# Fitting a Nanobody to a DUF6953 Protein

A leucine near the end of the last helix stood out on the target, a DUF6953 family protein from Paenibacillus. It offered a nonpolar foothold beside a run of acidic residues and a neighboring patch of strands.

Target sequence: MNAKQVAMWLYNKVLDEEVVFQYHAVREIEEKFGEKFVYINKNGNKAINEKVTKAFREINVEGKVQWDALGYKWVLMLSDDEAEDLLKKL

Starting nanobody: QVQLQESGGGLVQAGGSLRLSCAVSGSTFNIRVTGWYRQAPGKQREFVASITSSGRTSYRDSVKGRFTISRDNAKNTVYLQMNSLKPEDTAVYYCNALYQSNSGRRSVTVYWGQGTQVTVSS

Computed backbone of the complex, before any changes:
């Protein structure tokens, strides 16, 4: 597993679950892929390795996934087609 | 919160043109699509045009080729250029927007403007 493969796994998890909390993703990444993909940040908290988060941002170029800094979670956004359909129904 | 304010309506002769504006303020980053609807007296409100956050546009068949929706991101304003106006285009025109909160894909709200009157005289 390299950082790009872990980032793709995280991206697909958000596509499947629609909301993914950071603390849960950190735990699963360490358990499934190993300690090299997590680190202890300057505040003493486990965080996802920066090579993984960089790769995630590169995968997410169309903005399908949005980071919620207040809730510490990733959120799946509506597609253009879904948004147009909802606007027309409402 | 999102607020929408229409402007640019008025009286115009058939064959003429008007440009409607929809100024959008508030938490604009999460707006997924903005649209124009219209309602003539005694009729149901109907879709006119929409533009998504990516810039994709859609039109009601009866306005294709005559109306153009566009967006100026620097001004947070969506426009409806209406050309070759016909008396049957007479209506109150409303802009609206679909907002998605950070709570998930199903957490959506539609905001409406107050409307602007367009009257096309024969």
């Amino acid at each position: 597993m390299n950082a790009k493969q872990v980032a793709m796994w995280l991206y697909n998890k958000v596509l499947d679950e629609e909301v993914v909390f950071q603390y849960h993703a950190v735990r699963e990444i360490e358990e499934k892929f190993g300690e090299k993909f997590v680190y202890i940040n300057k505040n003493g908290n486990k965080a996802i390795n920066e090579k993984v988060t960089k790769a995630f941002r590169e995968i997410n170029v169309e903005g399908k996934v949005q980071w919620d800094a207040l809730g510490y979670k990733w959120v799946l956004m509506l597609s253009d087609d879904e948004a147009e359909d909802l606007l027309k129904k409402l | 919160q999102v607020q929408l304010q229409e402007s640019g309506g008025g009286l115009v002769q058939a064959g003429g043109s008007l440009r409607l504006s929809c100024a959008v303020s508030g938490s604009t980053f999460n707006i997924r699509v903005t649209g124009w609807y219209r309602q003539a007296p005694g009729k149901q409100r109907e879709f006119v045009a929409s533009i998504t956050s990516s810039g994709r546009t859609s039109y009601r068949d009866s306005v294709k080729g005559r109306f153009t929706i566009s967006r100026d991101n620097a001004k947070n304003t969506v426009y409806l250029q209406m050309n070759s106006l016909k008396p049957e285009d007479t209506a109150v025109y409303y802009c609206n927007a679909l907002y998605q909160s950070n709570s998930g894909r199903r957490s959506v709200t539609v905001y409406w403007g107050q409307g602007t009157q367009v009257t096309v005289s024969s």

All structures and outcomes here were predictions, with no affinity measurements behind them. Numbering ran sequentially along each chain, without an antibody scheme.

That leucine, target Leu87, was initially surrounded by binder Val33, Asn96, Leu98 and Val110. Of the nanobody's three binding loops, CDR2 faced the acidic residues and CDR3 reached across to the strands. Each trial mutated the parent sequence, meaning the best binder so far.

## The helix face

Trial 1, Arg32Gly/Thr52Gln, was predicted to bind worse than the starting design. Arg32 had rested against target Met77 and Leu78, and Thr52 had hydrogen-bonded to target Asp80. The variant could not be placed reliably, leaving its contacts unknown.

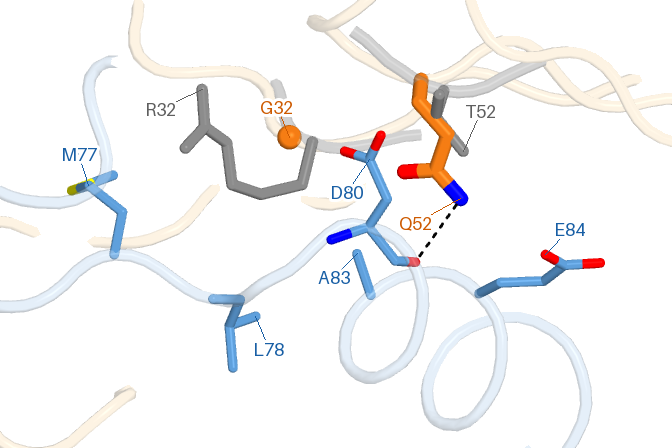
Arg32Gly/Thr52Gln is shown with old side chains in gray, new in orange, and target Met77, Leu78, Asp80 and Glu84 in blue. In every panel, a dashed line is a polar contact in that particular model; only those that persist from model to model count as bonds in the text.

In trial 2, Gly35Leu/Thr52Tyr/Ser53Arg lowered predicted affinity. Leu35 reached target Leu87, but binder Tyr37 lost its hydrogen bond to that residue's backbone. Tyr52 lay along the helix without threonine's bond to target Asp80, which Arg53 only grazed. Added packing may not have repaid the lost bonds.

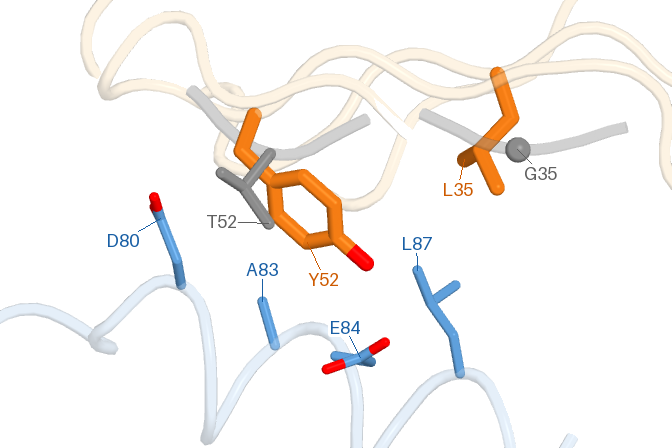
Thr52Tyr and Gly35Leu appear beside target Asp80, Ala83, Glu84 and Leu87.

Trial 3, Gly35Lys/Ser58Asn, scored about level with the parent sequence. Lys35 met target Leu87, while Asn58 gave up serine's hydrogen bond to target Glu84. Binder Tyr37 and Phe47 also lost helix contacts, so gains and losses perhaps canceled.

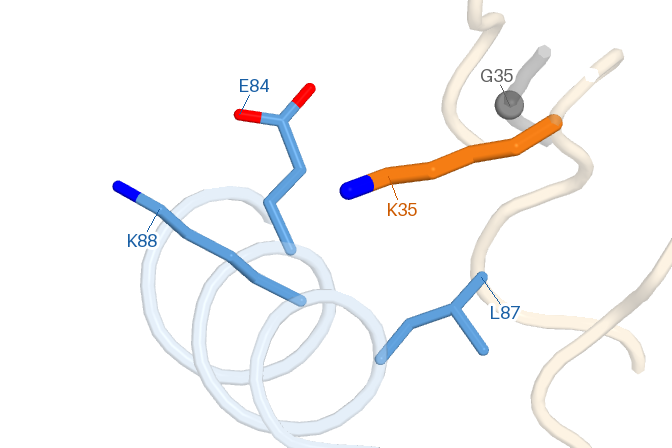
Gly35Lys is drawn with target Glu84, Leu87 and Lys88.

Ser50Asn/Ser58Gly, in trial 4, left predicted affinity essentially unchanged. Asn50 kept a hydrogen bond to target Glu84 and added packing, possibly offsetting bonds lost from binder positions 58 and 37. The starting design remained the parent sequence.

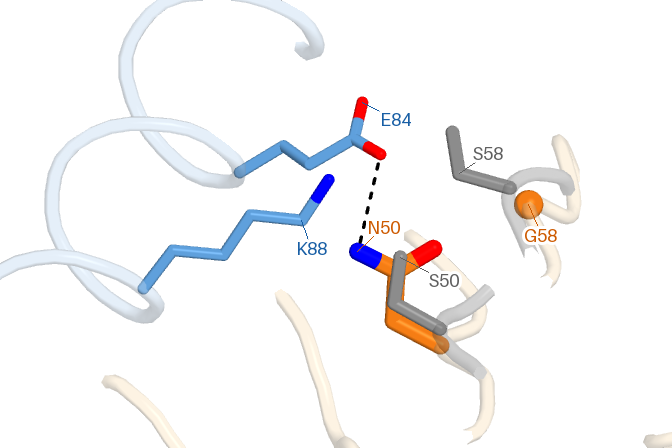
Ser50Asn/Ser58Gly appears with target Glu84 and Lys88.

## CDR3 and the strands

Trial 5, Ser54Asn/Asn102Leu/Arg105His, was predicted to bind better and became the parent sequence. Leu102 traded a hydrogen bond to target Gln66 for broader packing over target Gln66, Asp68, Val75 and Met77, while its backbone bonded to target Lys73. Leucine plausibly suited the nonpolar valine and methionine.

His105 surrendered salt bridges to target Glu18 and Glu82 but bonded to the backbone of target Leu76. Asn54 kept the bond to target Asp80 and added packing. No single mutation could be credited.

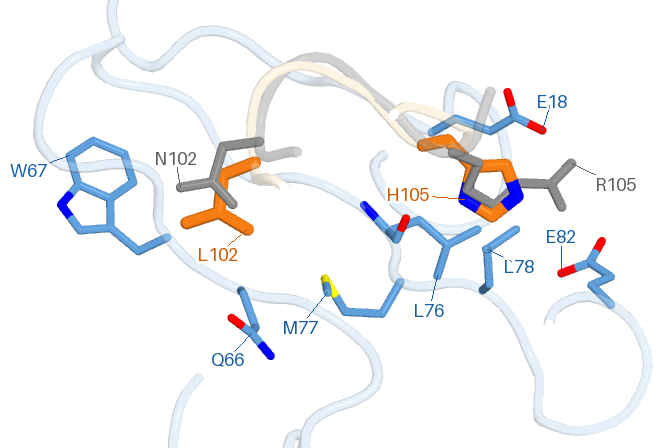
Arg105His and Asn102Leu are shown among target Glu18, Gln66, Leu76, Met77 and Glu82.

In trial 6, Ser101Asp/Arg106Trp scored below the new parent sequence. Trp106 exchanged a salt bridge with target Glu82 for contact with target Val75 and Leu78, and binder Arg32 lost its bridge to target Asp80. Position 101 had no lasting contact before or after.

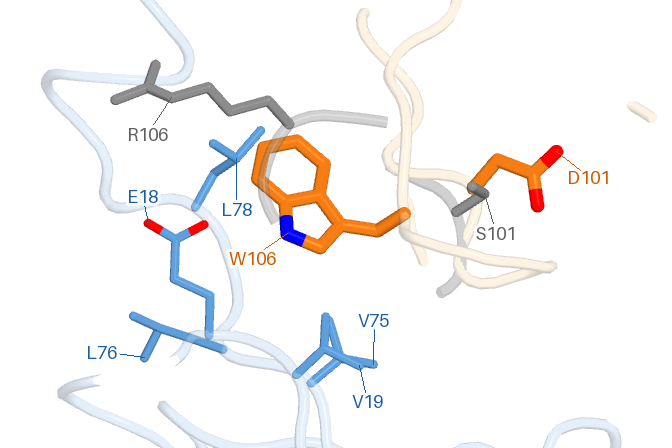
Ser101Asp/Arg106Trp appears near target Glu18, Val75 and Leu78, with the old binder overlaid on the new pose.

## Around the helix and its edges

With Val33Lys/Val108Trp in trial 7, predicted affinity was far lower. Val33 had sat against target Ala83, Glu84 and Leu87, and Val108 against target Leu86. No dependable complex emerged, although a long charged chain and a bulky ring may have fitted poorly in these largely nonpolar spaces.

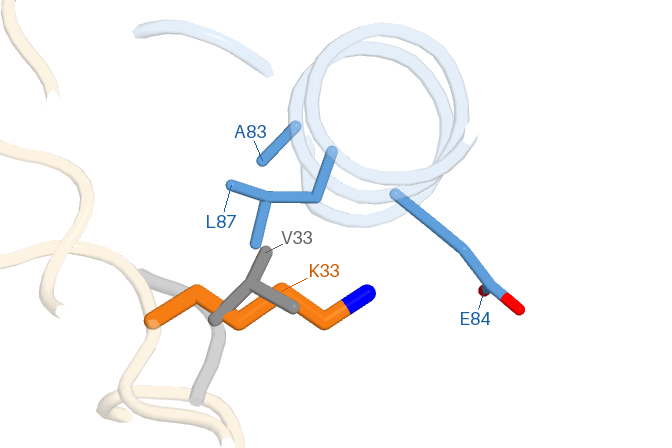
Val33Lys is shown beside target Ala83, Glu84 and Leu87.

Trial 8, Thr52Val/Arg106Pro/Val110Ser, was computed to be strongly unfavorable. Valine preserved threonine's packing but lacked the hydroxyl for bonding to target Asp80. Pro106 lost the salt bridge to target Glu82, and Ser110 no longer reached target Leu87. Any of these losses could have mattered.

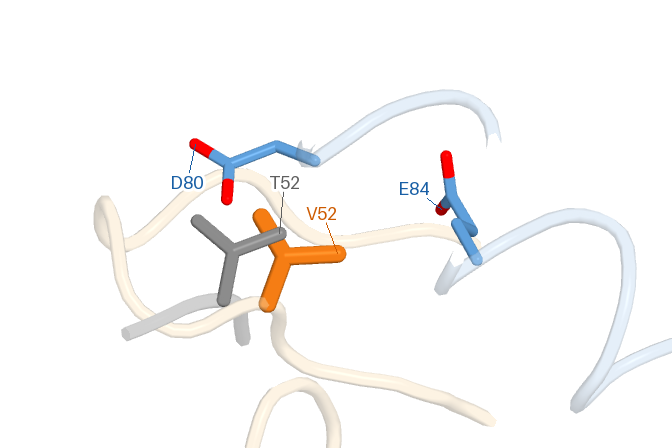
Thr52Val is drawn with target Asp80 and Glu84.

The Asn30Asp/Ser53Pro variant of trial 9 was predicted to bind worse. Both original residues had only brushed the target, yet binder Thr52 and Ser58 lost their hydrogen bonds to target Asp80 and Glu84. Proline may have distorted CDR2, outweighing new bonds from binder Tyr37.

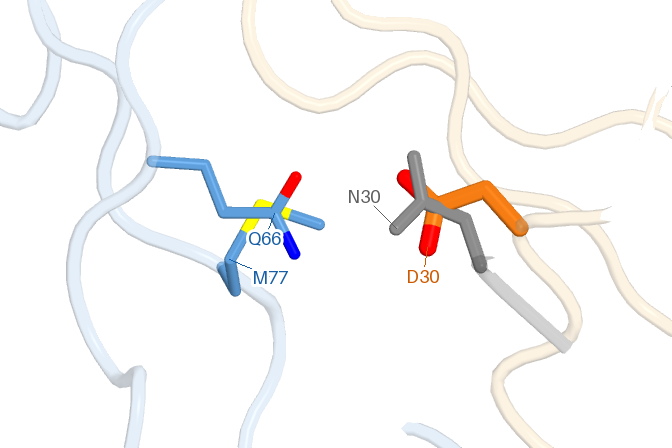
Asn30Asp appears near target Gln66 and Met77.

## The surface around target Met77 and Leu78

Trial 10, Ser58Tyr/Leu102Asn, scored far below the parent sequence. It removed both the serine bonded to target Glu84 and the leucine covering target Val75 and Met77. The resulting arrangement was too uncertain to interpret.

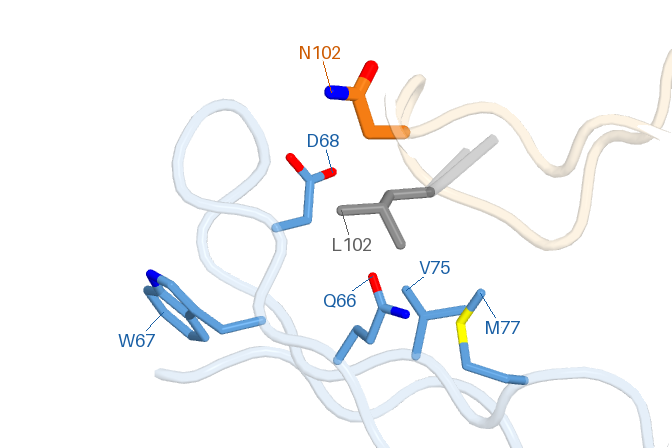
Leu102Asn is overlaid on the earlier design's pose beside target Gln66, Asp68, Val75 and Met77.

In trial 11, Gln100Trp/His105Met gave much lower predicted affinity. Gln100 and His105 had bonded to the target backbone at Leu78 and Leu76, respectively. The less polar replacements probably could not reproduce this pairing, though no trustworthy structure showed it.

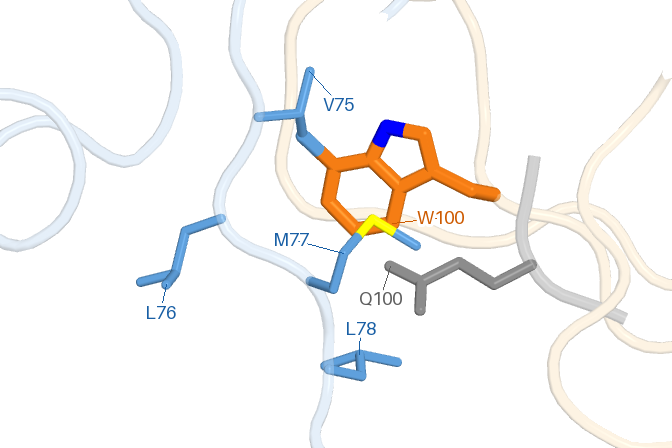
Gln100Trp is shown with target Val75, Leu76, Met77 and Leu78.

Trial 12, Phe29Ser/Arg106Trp, was computed to be favorable and was carried forward. Ser29 gave up only a glancing contact with target Gln66. Trp106 replaced its predecessor's salt bridge with packing across target Leu78, Glu82 and Leu86, and binder His105 gained a hydrogen bond to that glutamate. The same tryptophan had settled differently in trial 6, so its value apparently depended on the accompanying mutation.

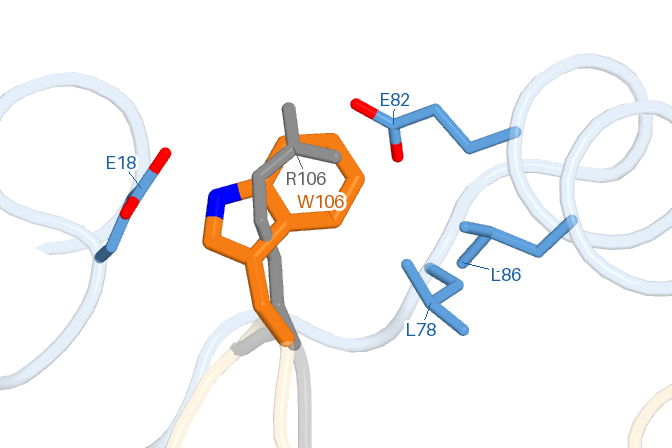
Arg106Trp appears among target Glu18, Leu78, Glu82 and Leu86.

## CDR2 and the interface rim

Ser53Arg/Ser101Asp, in trial 13, raised predicted affinity and became part of the parent sequence. Arg53 merely skimmed target Asp80, and position 101 still made no stable contact, so direct interactions did not explain the gain. Elsewhere, binder Tyr37 gained bonds to the backbone of target Lys88 and Leu90. Both mutations had previously appeared in unfavorable combinations.

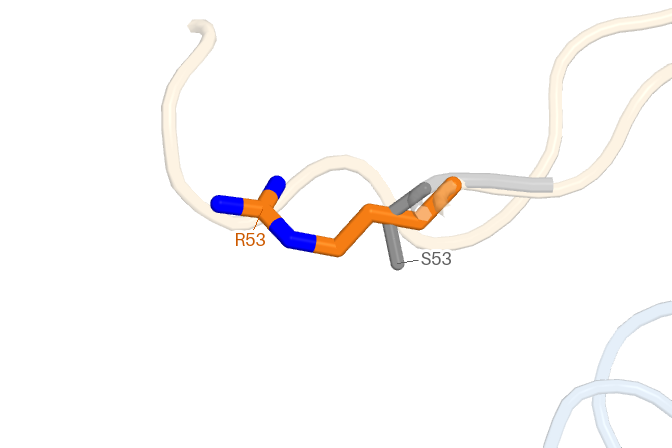
Ser53Arg is shown with no target residue close enough to draw.

Trial 14, Thr52Asn/Ser58Tyr, was predicted to bind much worse. Asn52 lost the hydrogen bond to target Asp80. Tyr58 leaned on target Lys88, whereas serine had bonded to it and touched target Glu84. Short hydroxyl side chains seemed better matched to this charged surface.

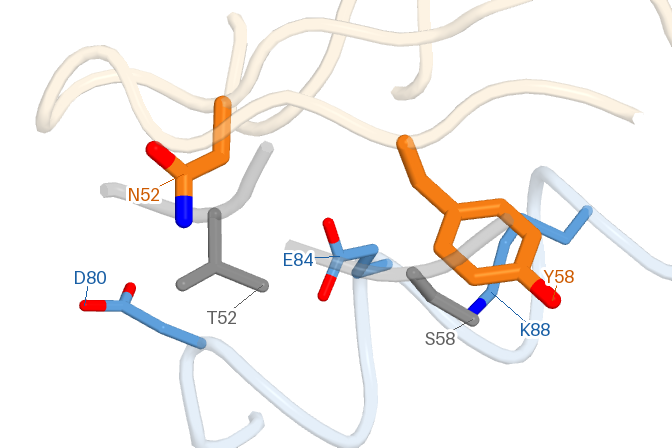
Thr52Asn/Ser58Tyr is drawn with target Asp80, Glu84 and Lys88.

## The CDR3 tip

In trial 15, Asn96Val/Leu102Val scored below the parent sequence. Position 96 still touched target Leu87, but Val102 no longer covered target Val75 and Met77, suggesting that leucine's extra reach was useful.

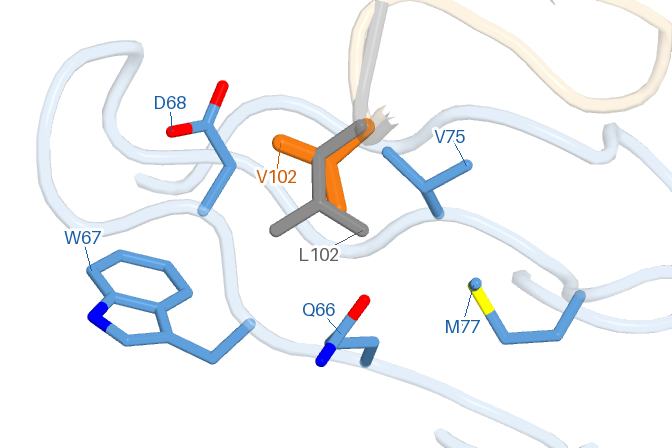
Leu102Val appears beside target Gln66, Asp68, Val75 and Met77.

Trial 16, Thr52Val/Leu102Ser, sharply lowered predicted affinity. Val52 lost threonine's hydrogen bond to target Asp80, while Ser102 retained only faint strand contacts and lost the backbone bond to target Lys73. Separate anchors had apparently weakened together.

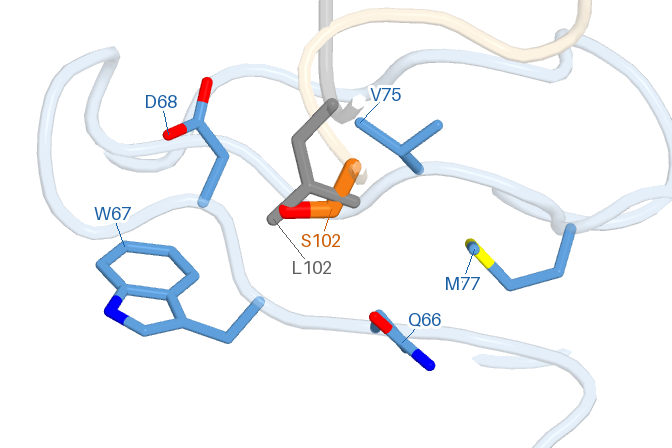
Leu102Ser is shown with target Gln66, Trp67, Asp68 and Val75.

Leu102Ile/Gly104Gln/Val108Leu, in trial 17, was computed to be highly unfavorable. Ile102 kept leucine's contacts and Leu108 settled against target Leu78, but Gln104 lost glycine's light touch on target Val19 and Val75. Binder Gln100 lost some packing, and binder His105 lost its bond to target Leu76. Replacing the flexible glycine may have reshaped the loop, although that mutation was never isolated.

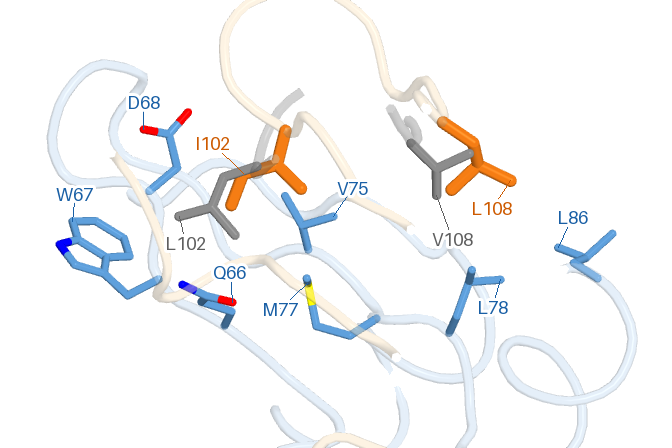
Leu102Ile and Val108Leu appear with target Gln66, Val75, Met77, Leu78 and Leu86.

## The whole interface

The best design came from trial 13 and was predicted to bind far better than the start, with a confidently modelled interface. It carried Phe29Ser/Ser53Arg/Ser54Asn/Ser101Asp/Asn102Leu/Arg105His/Arg106Trp.

Final nanobody: QVQLQESGGGLVQAGGSLRLSCAVSGSTSNIRVTGWYRQAPGKQREFVASITRNGRTSYRDSVKGRFTISRDNAKNTVYLQMNSLKPEDTAVYYCNALYQDLSGHWSVTVYWGQGTQVTVSS

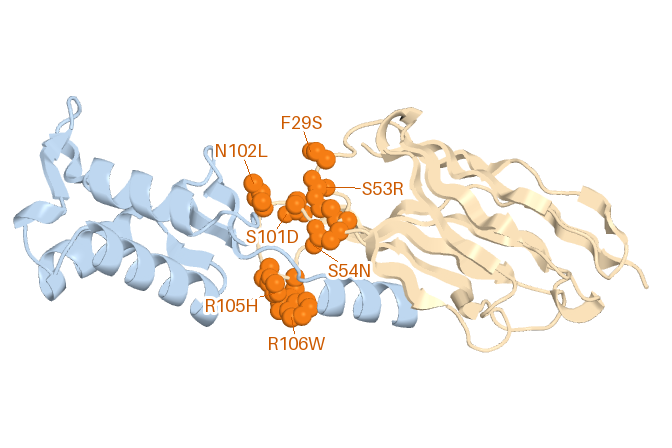
The final complex is shown with the target in pale blue, the binder in pale orange, and side chains that differ from the start as orange spheres.

Against the target's acidic helix face, the predictions favored polar partners: binder Thr52 and Asn54 bonding to target Asp80, and binder Arg56 pairing with target Asp81 and Glu84. Around target Leu87, they favored compact binder residues, Val33 and Asn96, flanked by framework Tyr37 and Phe47.

In CDR3, the favored combination placed Leu102 over target Val75 and Met77, with Gln100 and His105 hydrogen-bonding to the target backbone. The broad ring of binder Trp106 spanned target Leu78 and Leu86.

Because mutations always came in groups, the lessons for single positions remained inferences. Every variant that replaced binder Thr52 or Leu102 scored lower. The predictions also disfavored combinations that put lysine at binder position 33, bulky rings at 58, 100 or 108, or proline in the contacting loops.